Walking a Minibinder Across a Thiol Reductase Surface

Target: gamma interferon inducible lysosomal thiol reductase from Polypedilum vanderplanki (the sequence may be one domain of it).

Target sequence: MFLKFSLIFFLTFLKISEGILKVDIFLESECKSSKQFLQEQIKPNYEQIKGDVLLTFVPFGKSHSITNTSGIFFECQHGHFECHNNIFLSCALNLITESDLRTQFMICAMDYSTPLNHCASEVGLKIREVHECAESNDGIELQLENEKKTTPIIEMSGHVPTIVFNEIYDKNDDEKAFMNFLEIVKEKI

Starting minibinder, 63 residues: MSKEELFDYILEPLDEFVANFDDDEESEERLDQFFELLHLVRQADSPEERREVYKLFRDVASN

In silico complex, binder last:
Amino acid sequence: MFLKFSLIFFLTFLKISEGILKVDIFLESECKSSKQFLQEQIKPNYEQIKGDVLLTFVPFGKSHSITNTSGIFFECQHGHFECHNNIFLSCALNLITESDLRTQFMICAMDYSTPLNHCASEVGLKIREVHECAESNDGIELQLENEKKTTPIIEMSGHVPTIVFNEIYDKNDDEKAFMNFLEIVKEKI
Amino acid sequence: MSKEELFDYILEPLDEFVANFDDDEESEERLDQFFELLHLVRQADSPEERREVYKLFRDVASN
Repeated sequence: MFLKFSLIFFLTFLKISEGILKVDIFLESECKSSKQFLQEQIKPNYEQIKGDVLLTFVPFGKSHSITNTSGIFFECQHGHFECHNNIFLSCALNLITESDLRTQFMICAMDYSTPLNHCASEVGLKIREVHECAESNDGIELQLENEKKTTPIIEMSGHVPTIVFNEIYDKNDDEKAFMNFLEIVKEKI
Repeated sequence: MSKEELFDYILEPLDEFVANFDDDEESEERLDQFFELLHLVRQADSPEERREVYKLFRDVASN
């Protein structure tokens, strides 16, 4: 009786877990359209949908890595300032274990009116640890991983931000997500 | 100076400060001041605004 009852609860739990919608958001820290998406589509709708989605933020965009005799560097669409902020965002996201807090951090960081150290503090991060990551090989490795994930997606979409559902790029889904994120999420859950 | 040049001027001493960080309240407050300066660089759209941020940076770096 206990074994059969536990199996029924386990199978029910697995079915609920399969209902989680995965959303990858490929962005750039200084991109106005990335800011617009976070502020106009994520922020006002997130509380309604947070139980149904897993959001993953990938701050890299149209950047690329350069390797020379001095090491690994990045070139970013909006200059060296964006390269630093992309790494900072990636380091912060890597240090945050809760998906909800990662989303709250990104909403704050992409507001532009709030200092990044304030955004980190609001989710329980120490800004020194985020900066140390950003200035270390860990930050470089995070961005190399983001490049590997981002480059093939941006090659297909041609723009930033790009929104991907369940790891399958679809142009119509991407466009709808940018224009009405709540609607496309409701269609897919 | 450009936004990029100002950013780099602030980032370099911030990196040195973090590398030699003393784990006390004064060091935490100065660290916050560095990040407030980086935020002001993000907001500084004119040469005049950037000069004002540079003046504030000199105060943080010298104290």

All structures and binding outcomes in this document are computed, not measured.

Design 1. The first design carries p.Leu14Asn/p.Phe21Glu. In the parent sequence, here the starting minibinder, Leu14 sits on helix 1 and packs against the target's His131, while Phe21, in the loop between the helices, lies against the target's Arg128. The double mutant scores far below the parent sequence in silico, and neither mutation is kept. The model finds no reliable placement for it, so there are no new contacts to read. Swapping nonpolar Leu14 for polar Asn may cost favorable packing, but the pair doesn't show which mutation does the harm.

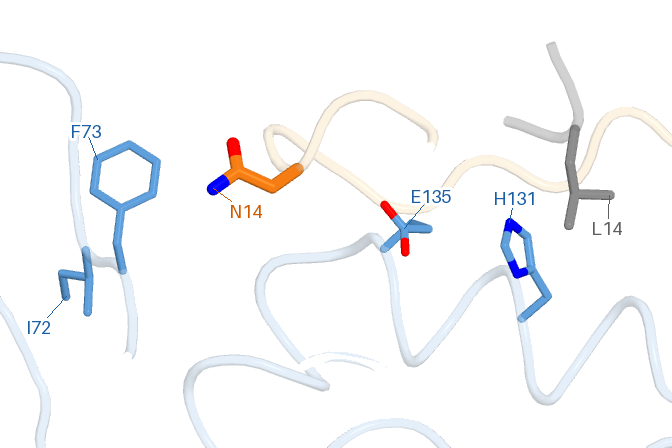
Close-up of p.Leu14Asn laid onto the parent pose, with the old side chain gray, the new one orange and target residues, including His131 and Glu135, blue. The close-ups each come from a single predicted structure, whose polar contacts are dashed; the text goes by what most predictions agree on, which may be fewer bonds.

Design 2. Next comes p.Glu4Arg/p.Leu31Gly. Glu4, near the start of helix 1, packs on the target's Gly79 and His80, and its side chain hydrogen-bonds to the backbone of His80. Leu31, on helix 2, packs on the target's Ile127 and Arg128. The modelled interaction becomes much weaker, and the parent sequence stays as it was. Again no trustworthy pose emerges. Two changes are plausible contributors: Arg reverses the charge at position 4, and Gly leaves position 31 with no side chain to pack.

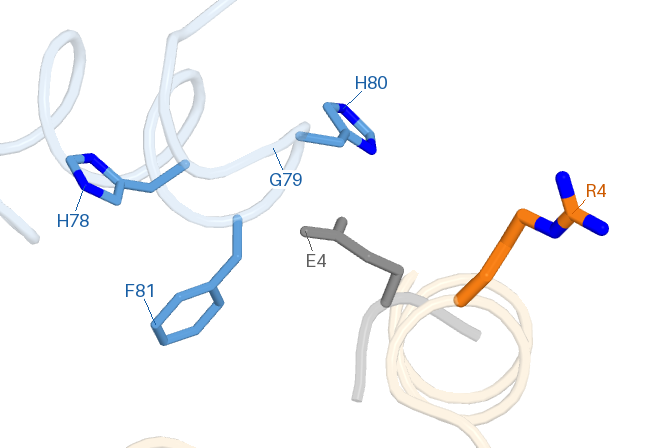
Close-up of p.Glu4Arg laid onto the parent pose, near target residues Gly79, His80 and Phe81.

Design 3. Here p.Leu31Ile/p.Asp32Asn alters two neighbors on helix 2. Leu31 has the packing just described, and Asp32 hydrogen-bonds to the target's Asn117. This design outperforms the parent sequence in silico, so both mutations are carried forward. Ile31 still packs on Ile127 and Arg128, and Asn32 still hydrogen-bonds to Asn117. Elsewhere, Lys3 now packs on the target's Phe81, and the backbones of Val18 and Phe21 hydrogen-bond to Arg128, while Phe21 and Arg42 lose their packing on Arg128 and Phe81 respectively. The direct contacts at the mutated positions are unchanged, so they don't explain the gain.

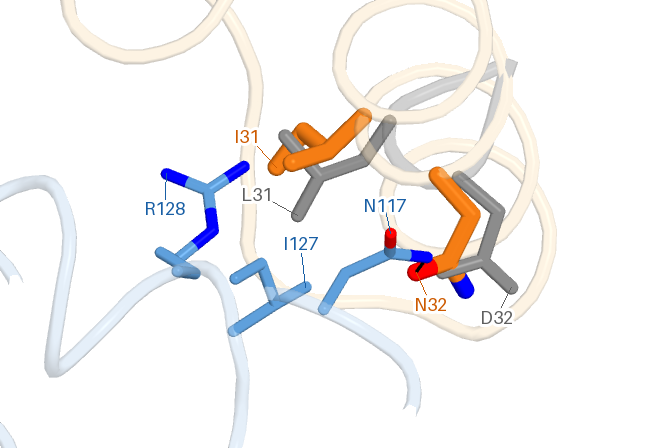
Close-up of p.Leu31Ile/p.Asp32Asn beside target residues Asn117, Ile127 and Arg128.

Design 4. The mutations p.Leu14Arg/p.Glu36Gln fall on different helices. Leu14 packs on the target's His131; Glu36, on helix 2, packs on the target's Pro115. The result lands far below the parent sequence in the predictions, and both mutations are dropped. Arg14 makes no lasting contact with the target, and Gln36 only grazes Pro115. Leu11 also loses its packing on the target's His84, and Asp15 its hydrogen bond to His131. A likely factor is the replacement of a compact nonpolar side chain at position 14 by a long, charged one.

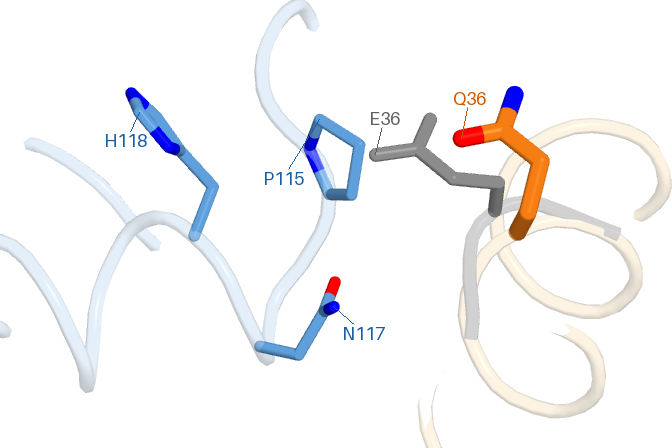
Close-up of p.Glu36Gln near target residues Pro115, Asn117 and His118.

Design 5. This design combines p.Asp23Glu/p.Glu36Lys. Asp23, in the loop, forms salt bridges with the target's Lys126 and Arg128 and packs on Arg128; Glu36 packs on Pro115. The modelled interaction gets weaker, so the parent sequence stands. Glu23 keeps its packing on Arg128 but neither salt bridge, and Lys36 has no stable target contact. Since Glu carries the same charge as Asp, its extra length may be what suits this spot less well, though Lys36 could also contribute.

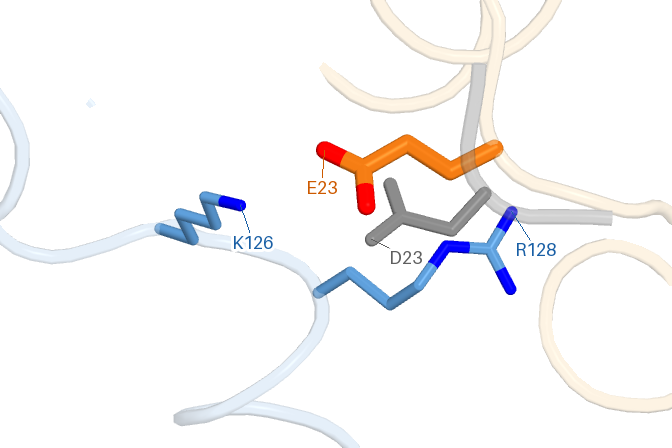
Close-up of p.Asp23Glu beside target residues Lys126 and Arg128.

Design 6. A single mutation, p.Phe35Tyr, is tested in the middle of helix 2. Phe35 packs on four target residues: Phe88, Asn117, Ile127 and His131. The mutant scores above the parent sequence, and Tyr35 is carried forward. All four packing contacts remain, and Tyr35 adds a hydrogen bond to His131. Nearby, Glu28 now packs on the target's Lys126 and Ile127. Because the mutation stands alone, the predicted gain belongs to it; the likely reason is that Tyr keeps the aromatic ring while adding a polar hydroxyl.

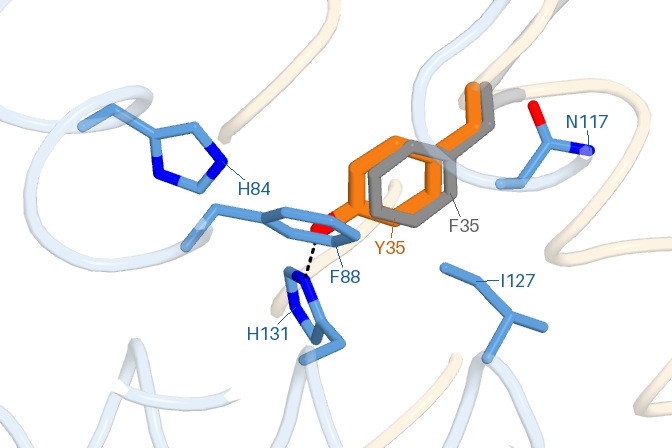
Close-up of p.Phe35Tyr among target residues Phe88, Asn117, Ile127 and His131.

Design 7. Two helix 2 positions change in p.Ile31Gln/p.Arg42Met. Ile31 packs on Ile127 and Arg128. Arg42 forms a salt bridge with the target's Glu30, packs on Glu30 and Tyr112, and hydrogen-bonds through its side chain to the backbone of Ser29 and Ala109. In silico, the double mutant falls far short of the parent sequence, which remains unchanged. No dependable pose is available for comparison. Met cannot replace the charge or hydrogen bonds of Arg42, a probable loss, while Gln31 puts a polar group where a nonpolar one packed.

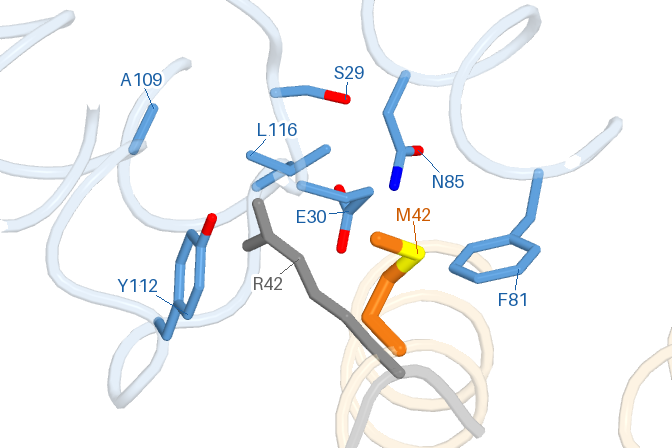
Close-up of p.Arg42Met laid onto the parent pose, near target residues Ser29, Glu30 and Tyr112.

Design 8. Now p.Phe21Leu/p.Glu28Asp is tried. Phe21 contributes a backbone hydrogen bond to Arg128. Glu28, on helix 2, packs on Lys126 and Ile127, and its side chain hydrogen-bonds to the backbone of Ile127. This version underperforms the parent sequence in silico, and neither mutation is retained. Leu21 packs on Arg128 instead of bonding to it, and Asp28 shifts to a salt bridge and packing with Arg128. Val18's backbone hydrogen bond to Arg128 and Asp23's salt bridge with Lys126 also vanish. Asp is shorter than Glu, which may explain the lost contacts with Ile127, but the overall drop can't be assigned to either mutation.

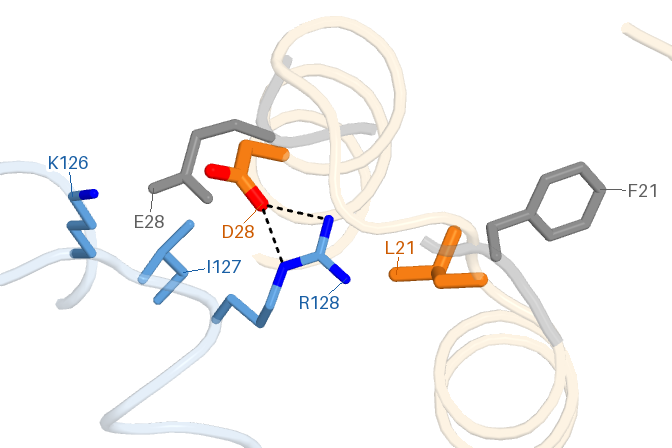
Close-up of p.Phe21Leu/p.Glu28Asp around target residues Lys126, Ile127 and Arg128.

Design 9. The pair p.Ser27Gln/p.His39Phe lies on helix 2. Ser27 makes only marginal contact with Arg128, whereas His39 packs on the target's Ser113, Thr114 and Pro115. The prediction is about level with the parent sequence, which is left as it was. Gln27 is still marginal; Phe39 keeps its three contacts and adds Tyr112. Further away, Asp24 gains a salt bridge with Arg128, while Val18 loses its backbone hydrogen bond to Arg128 and its packing on His131. Gains and losses may roughly cancel.

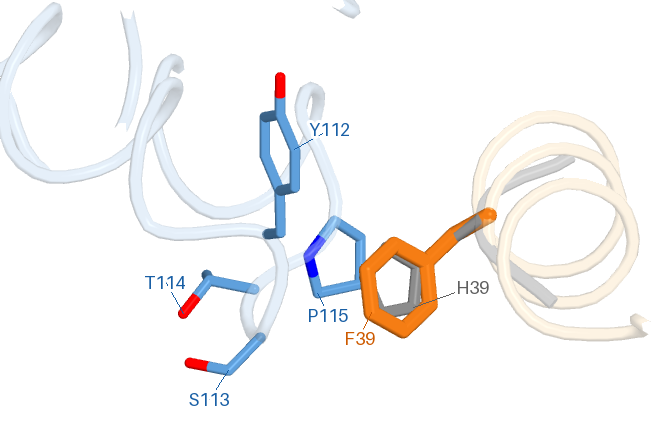
Close-up of p.His39Phe beside target residues Tyr112, Ser113, Thr114 and Pro115.

Design 10. Helix 1 neighbors change in p.Leu14Phe/p.Asp15Ser. Leu14 packs on His131. Asp15 hydrogen-bonds to His131 and packs on the target's Glu135, although both Asp15 and Glu135 are negatively charged. The modelled interaction weakens, and the parent sequence is kept. Neither Phe14 nor Ser15 holds a steady contact with the target. Phe is bulkier than Leu and Ser is smaller than Asp, so a poorer fit at either position is possible.

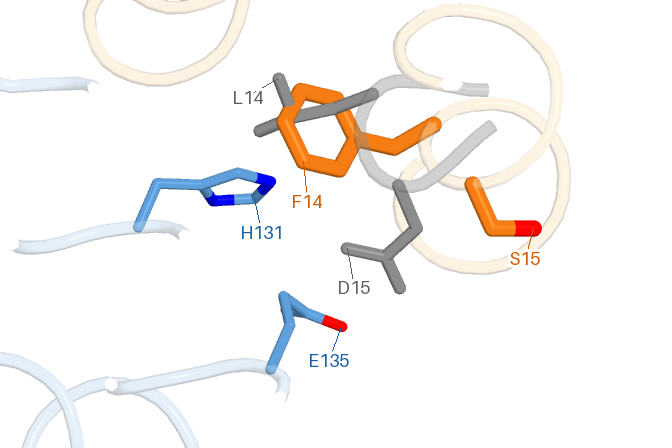
Close-up of p.Leu14Phe/p.Asp15Ser near target residues His131 and Glu135.

Design 11. In p.Leu14Val/p.Asp23Met, Leu14 again starts out packed on His131, and Asp23 starts with a salt bridge to Lys126 and packing on Arg128. The design scores far below the parent sequence, so neither mutation goes forward. Val14 just reaches His131. Met23 still packs on Arg128, but the salt bridge is gone, as expected for an uncharged side chain. Asp15 also loses its hydrogen bond to His131. Both mutated positions give something up, so the blame can't be divided.

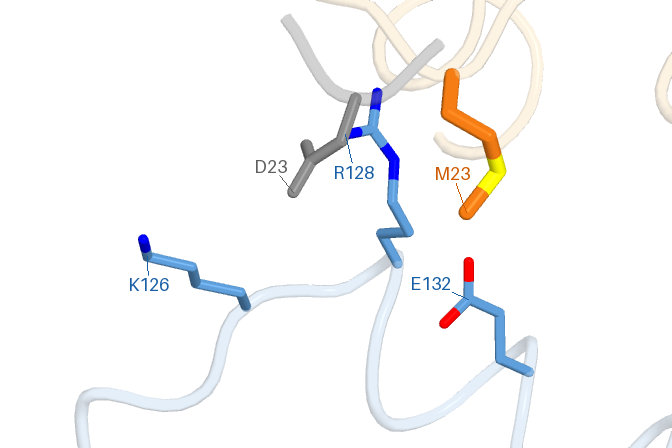
Close-up of p.Asp23Met beside target residues Lys126, Arg128 and Glu132.

Design 12. With p.Phe7Leu/p.Leu14Phe, two nonpolar helix 1 residues are replaced by other nonpolar ones. Phe7 packs on the target's Phe81 and His84, and Leu14 on His131. Predicted binding is much weaker than for the parent sequence, and both mutations are discarded. Leu7 packs on His80 and Phe81 but no longer on His84; Phe14 does pack on His131 this time. The smaller, non-aromatic Leu7 may fill its site less well, though the contacts alone don't account for so large a drop.

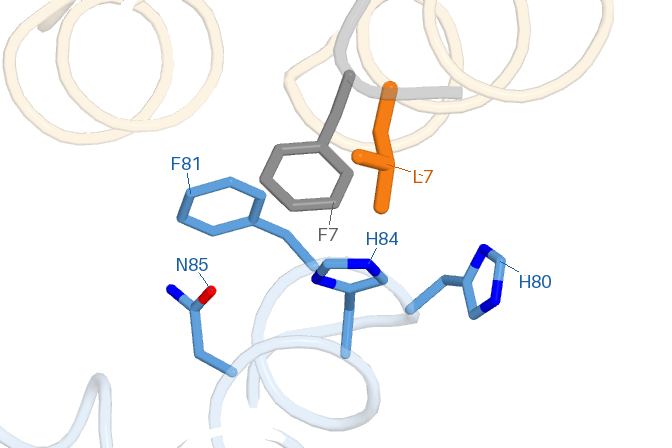
Close-up of p.Phe7Leu among target residues His80, Phe81 and His84.

Design 13. The mutations p.Asn32Arg/p.Glu36Ala sit one turn apart on helix 2. Asn32 hydrogen-bonds to Asn117, and Glu36 now has only a marginal contact with that same target residue. The double mutant is far inferior to the parent sequence in silico, which carries on unaltered. Arg32 skims Asn117 and Ile127 without the hydrogen bond, and Ala36 remains marginal. Arg is larger than Asn and charged, so it may simply not suit this place.

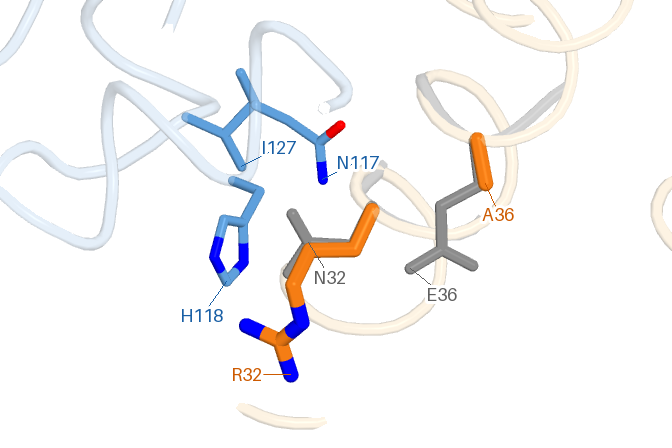
Close-up of p.Asn32Arg/p.Glu36Ala near target residues Asn117 and Ile127.

Design 14. Here p.Asp15Asn/p.Phe21Asn introduces two Asn residues. Asp15 hydrogen-bonds to His131 and packs on Glu135 despite their like charges; Phe21 supplies a backbone hydrogen bond to Arg128. The design outperforms the parent sequence in silico, and both mutations are carried forward. Asn15 hydrogen-bonds to both His131 and Glu135 and still packs on Glu135, while Asn21 preserves the backbone hydrogen bond. Removing the negative charge facing Glu135 is a plausible source of the gain, but Asn21 may share in it.

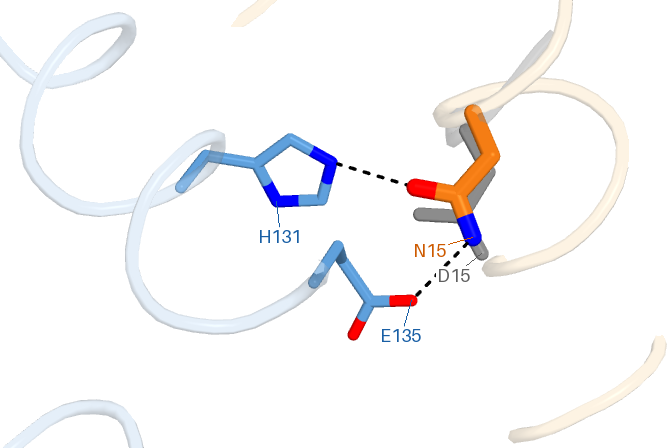
Close-up of p.Asp15Asn beside target residues His131 and Glu135.

Design 15. Helix 2 is altered twice by p.Tyr35Arg/p.Arg42Lys. Tyr35 hydrogen-bonds to His84 and His131 and packs on Phe88, Asn117, Ile127 and His131. Arg42 has its salt bridge with Glu30, packing on Glu30 and Tyr112, and a side-chain hydrogen bond to the backbone of Ser29. The modelled interaction gets far weaker, leaving the parent sequence in place. The model gives no pose firm enough to interpret. Losing the aromatic ring at position 35 is a likely cost; Lys42 keeps the positive charge, and its own effect is unresolved.

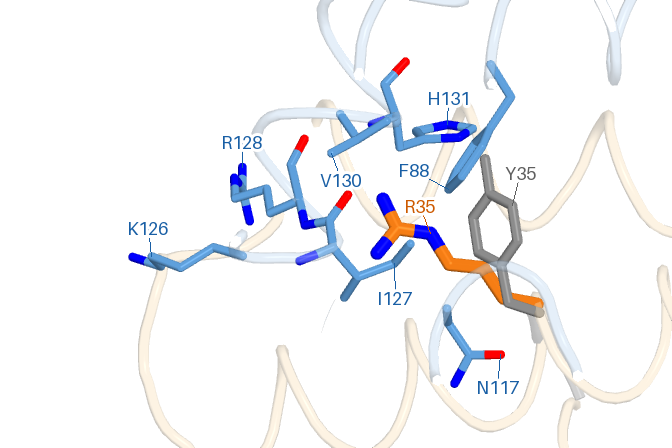
Close-up of p.Tyr35Arg laid onto the parent pose, near target residues Phe88, Asn117, Ile127 and His131.

Design 16. The single mutation p.Glu4Asn returns to the start of helix 1. Glu4 packs on Gly79, His80 and Phe81, and its side chain hydrogen-bonds to the backbone of His80 and Phe81. The predicted score is nearly the same as that of the parent sequence, which is retained. Asn4 keeps both hydrogen bonds and loses only the packing on His80. This suggests that a negative charge is not essential here, provided the side chain can still hydrogen-bond.

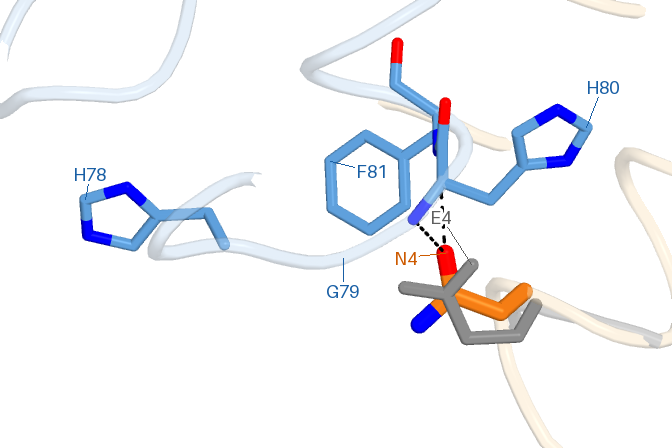
Close-up of p.Glu4Asn beside target residues Gly79, His80 and Phe81.

Design 17. Last, p.Glu28Asp/p.Asn32His changes two helix 2 positions. Glu28 packs on Lys126 and Ile127 and hydrogen-bonds to the backbone of Ile127; Asn32 hydrogen-bonds to Asn117. In silico the pair is roughly equal to the parent sequence, so no change is adopted. Asp28 trades its earlier contacts for a salt bridge with Lys126. His32 keeps the hydrogen bond and also packs on Asn117 and Ile127. The added packing at position 32 may offset what is lost at position 28.

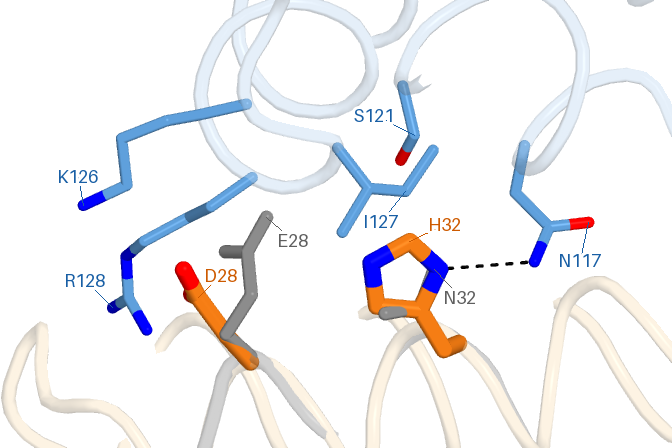
Close-up of p.Glu28Asp/p.Asn32His around target residues Asn117, Lys126 and Ile127.

The best design overall is the parent sequence established by Design 14. It combines p.Asp15Asn, p.Phe21Asn, p.Leu31Ile, p.Asp32Asn and p.Phe35Tyr, and it scores far above the starting minibinder in the predictions.

Final sequence: MSKEELFDYILEPLNEFVANNDDDEESEERINQFYELLHLVRQADSPEERREVYKLFRDVASN

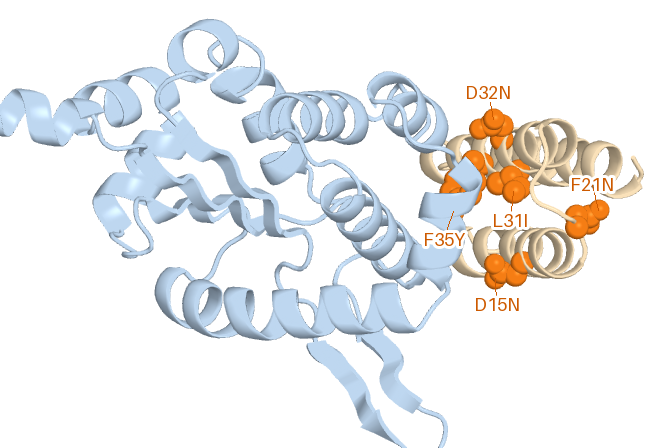
The whole final complex, with the target pale blue, the binder pale orange and the side chains that differ from the start shown as orange spheres.

What this target wants from a binder, as far as the predictions go, is a nonpolar and aromatic center edged with well-placed polar groups. The clearest lesson is at position 35, where Tyr, tested alone, improves on Phe: an aromatic ring for Phe88, Asn117, Ile127 and His131, plus a hydroxyl for hydrogen bonding. Position 31 favors a branched nonpolar residue, Ile or Leu, against Ile127 and Arg128; Gly and Gln both appear in failing pairs. Position 14 favors Leu against His131, since every pair replacing it with Asn, Arg, Val or Phe loses ground, though it is never tested alone. Phe7 also looks worth keeping, on the evidence of one pair.

Around that center, the predictions favor Asn at position 15, near His131 and Glu135, and a small, neutral hydrogen-bonding residue at position 32, near Asn117; His is tolerated there, while Arg appears in a failing pair. Asp23 suits the positive charges of Lys126 and Arg128 better than Glu or Met appears to, and Arg42 suits Glu30 and its surroundings, with Met and Lys both found in failing pairs. Position 4 needs a side chain that hydrogen-bonds to the target backbone, and either Glu or Asn will do. Position 21 seems to matter mainly through its backbone, and Asn is acceptable there. Position 39 accepts His or Phe.

The things to avoid are polar or charged replacements in the nonpolar center, added negative charge facing Glu135, and loss of the charged partners for Lys126 and Glu30. Most of these warnings rest on paired mutations, so they are best treated as sound starting assumptions, not settled rules.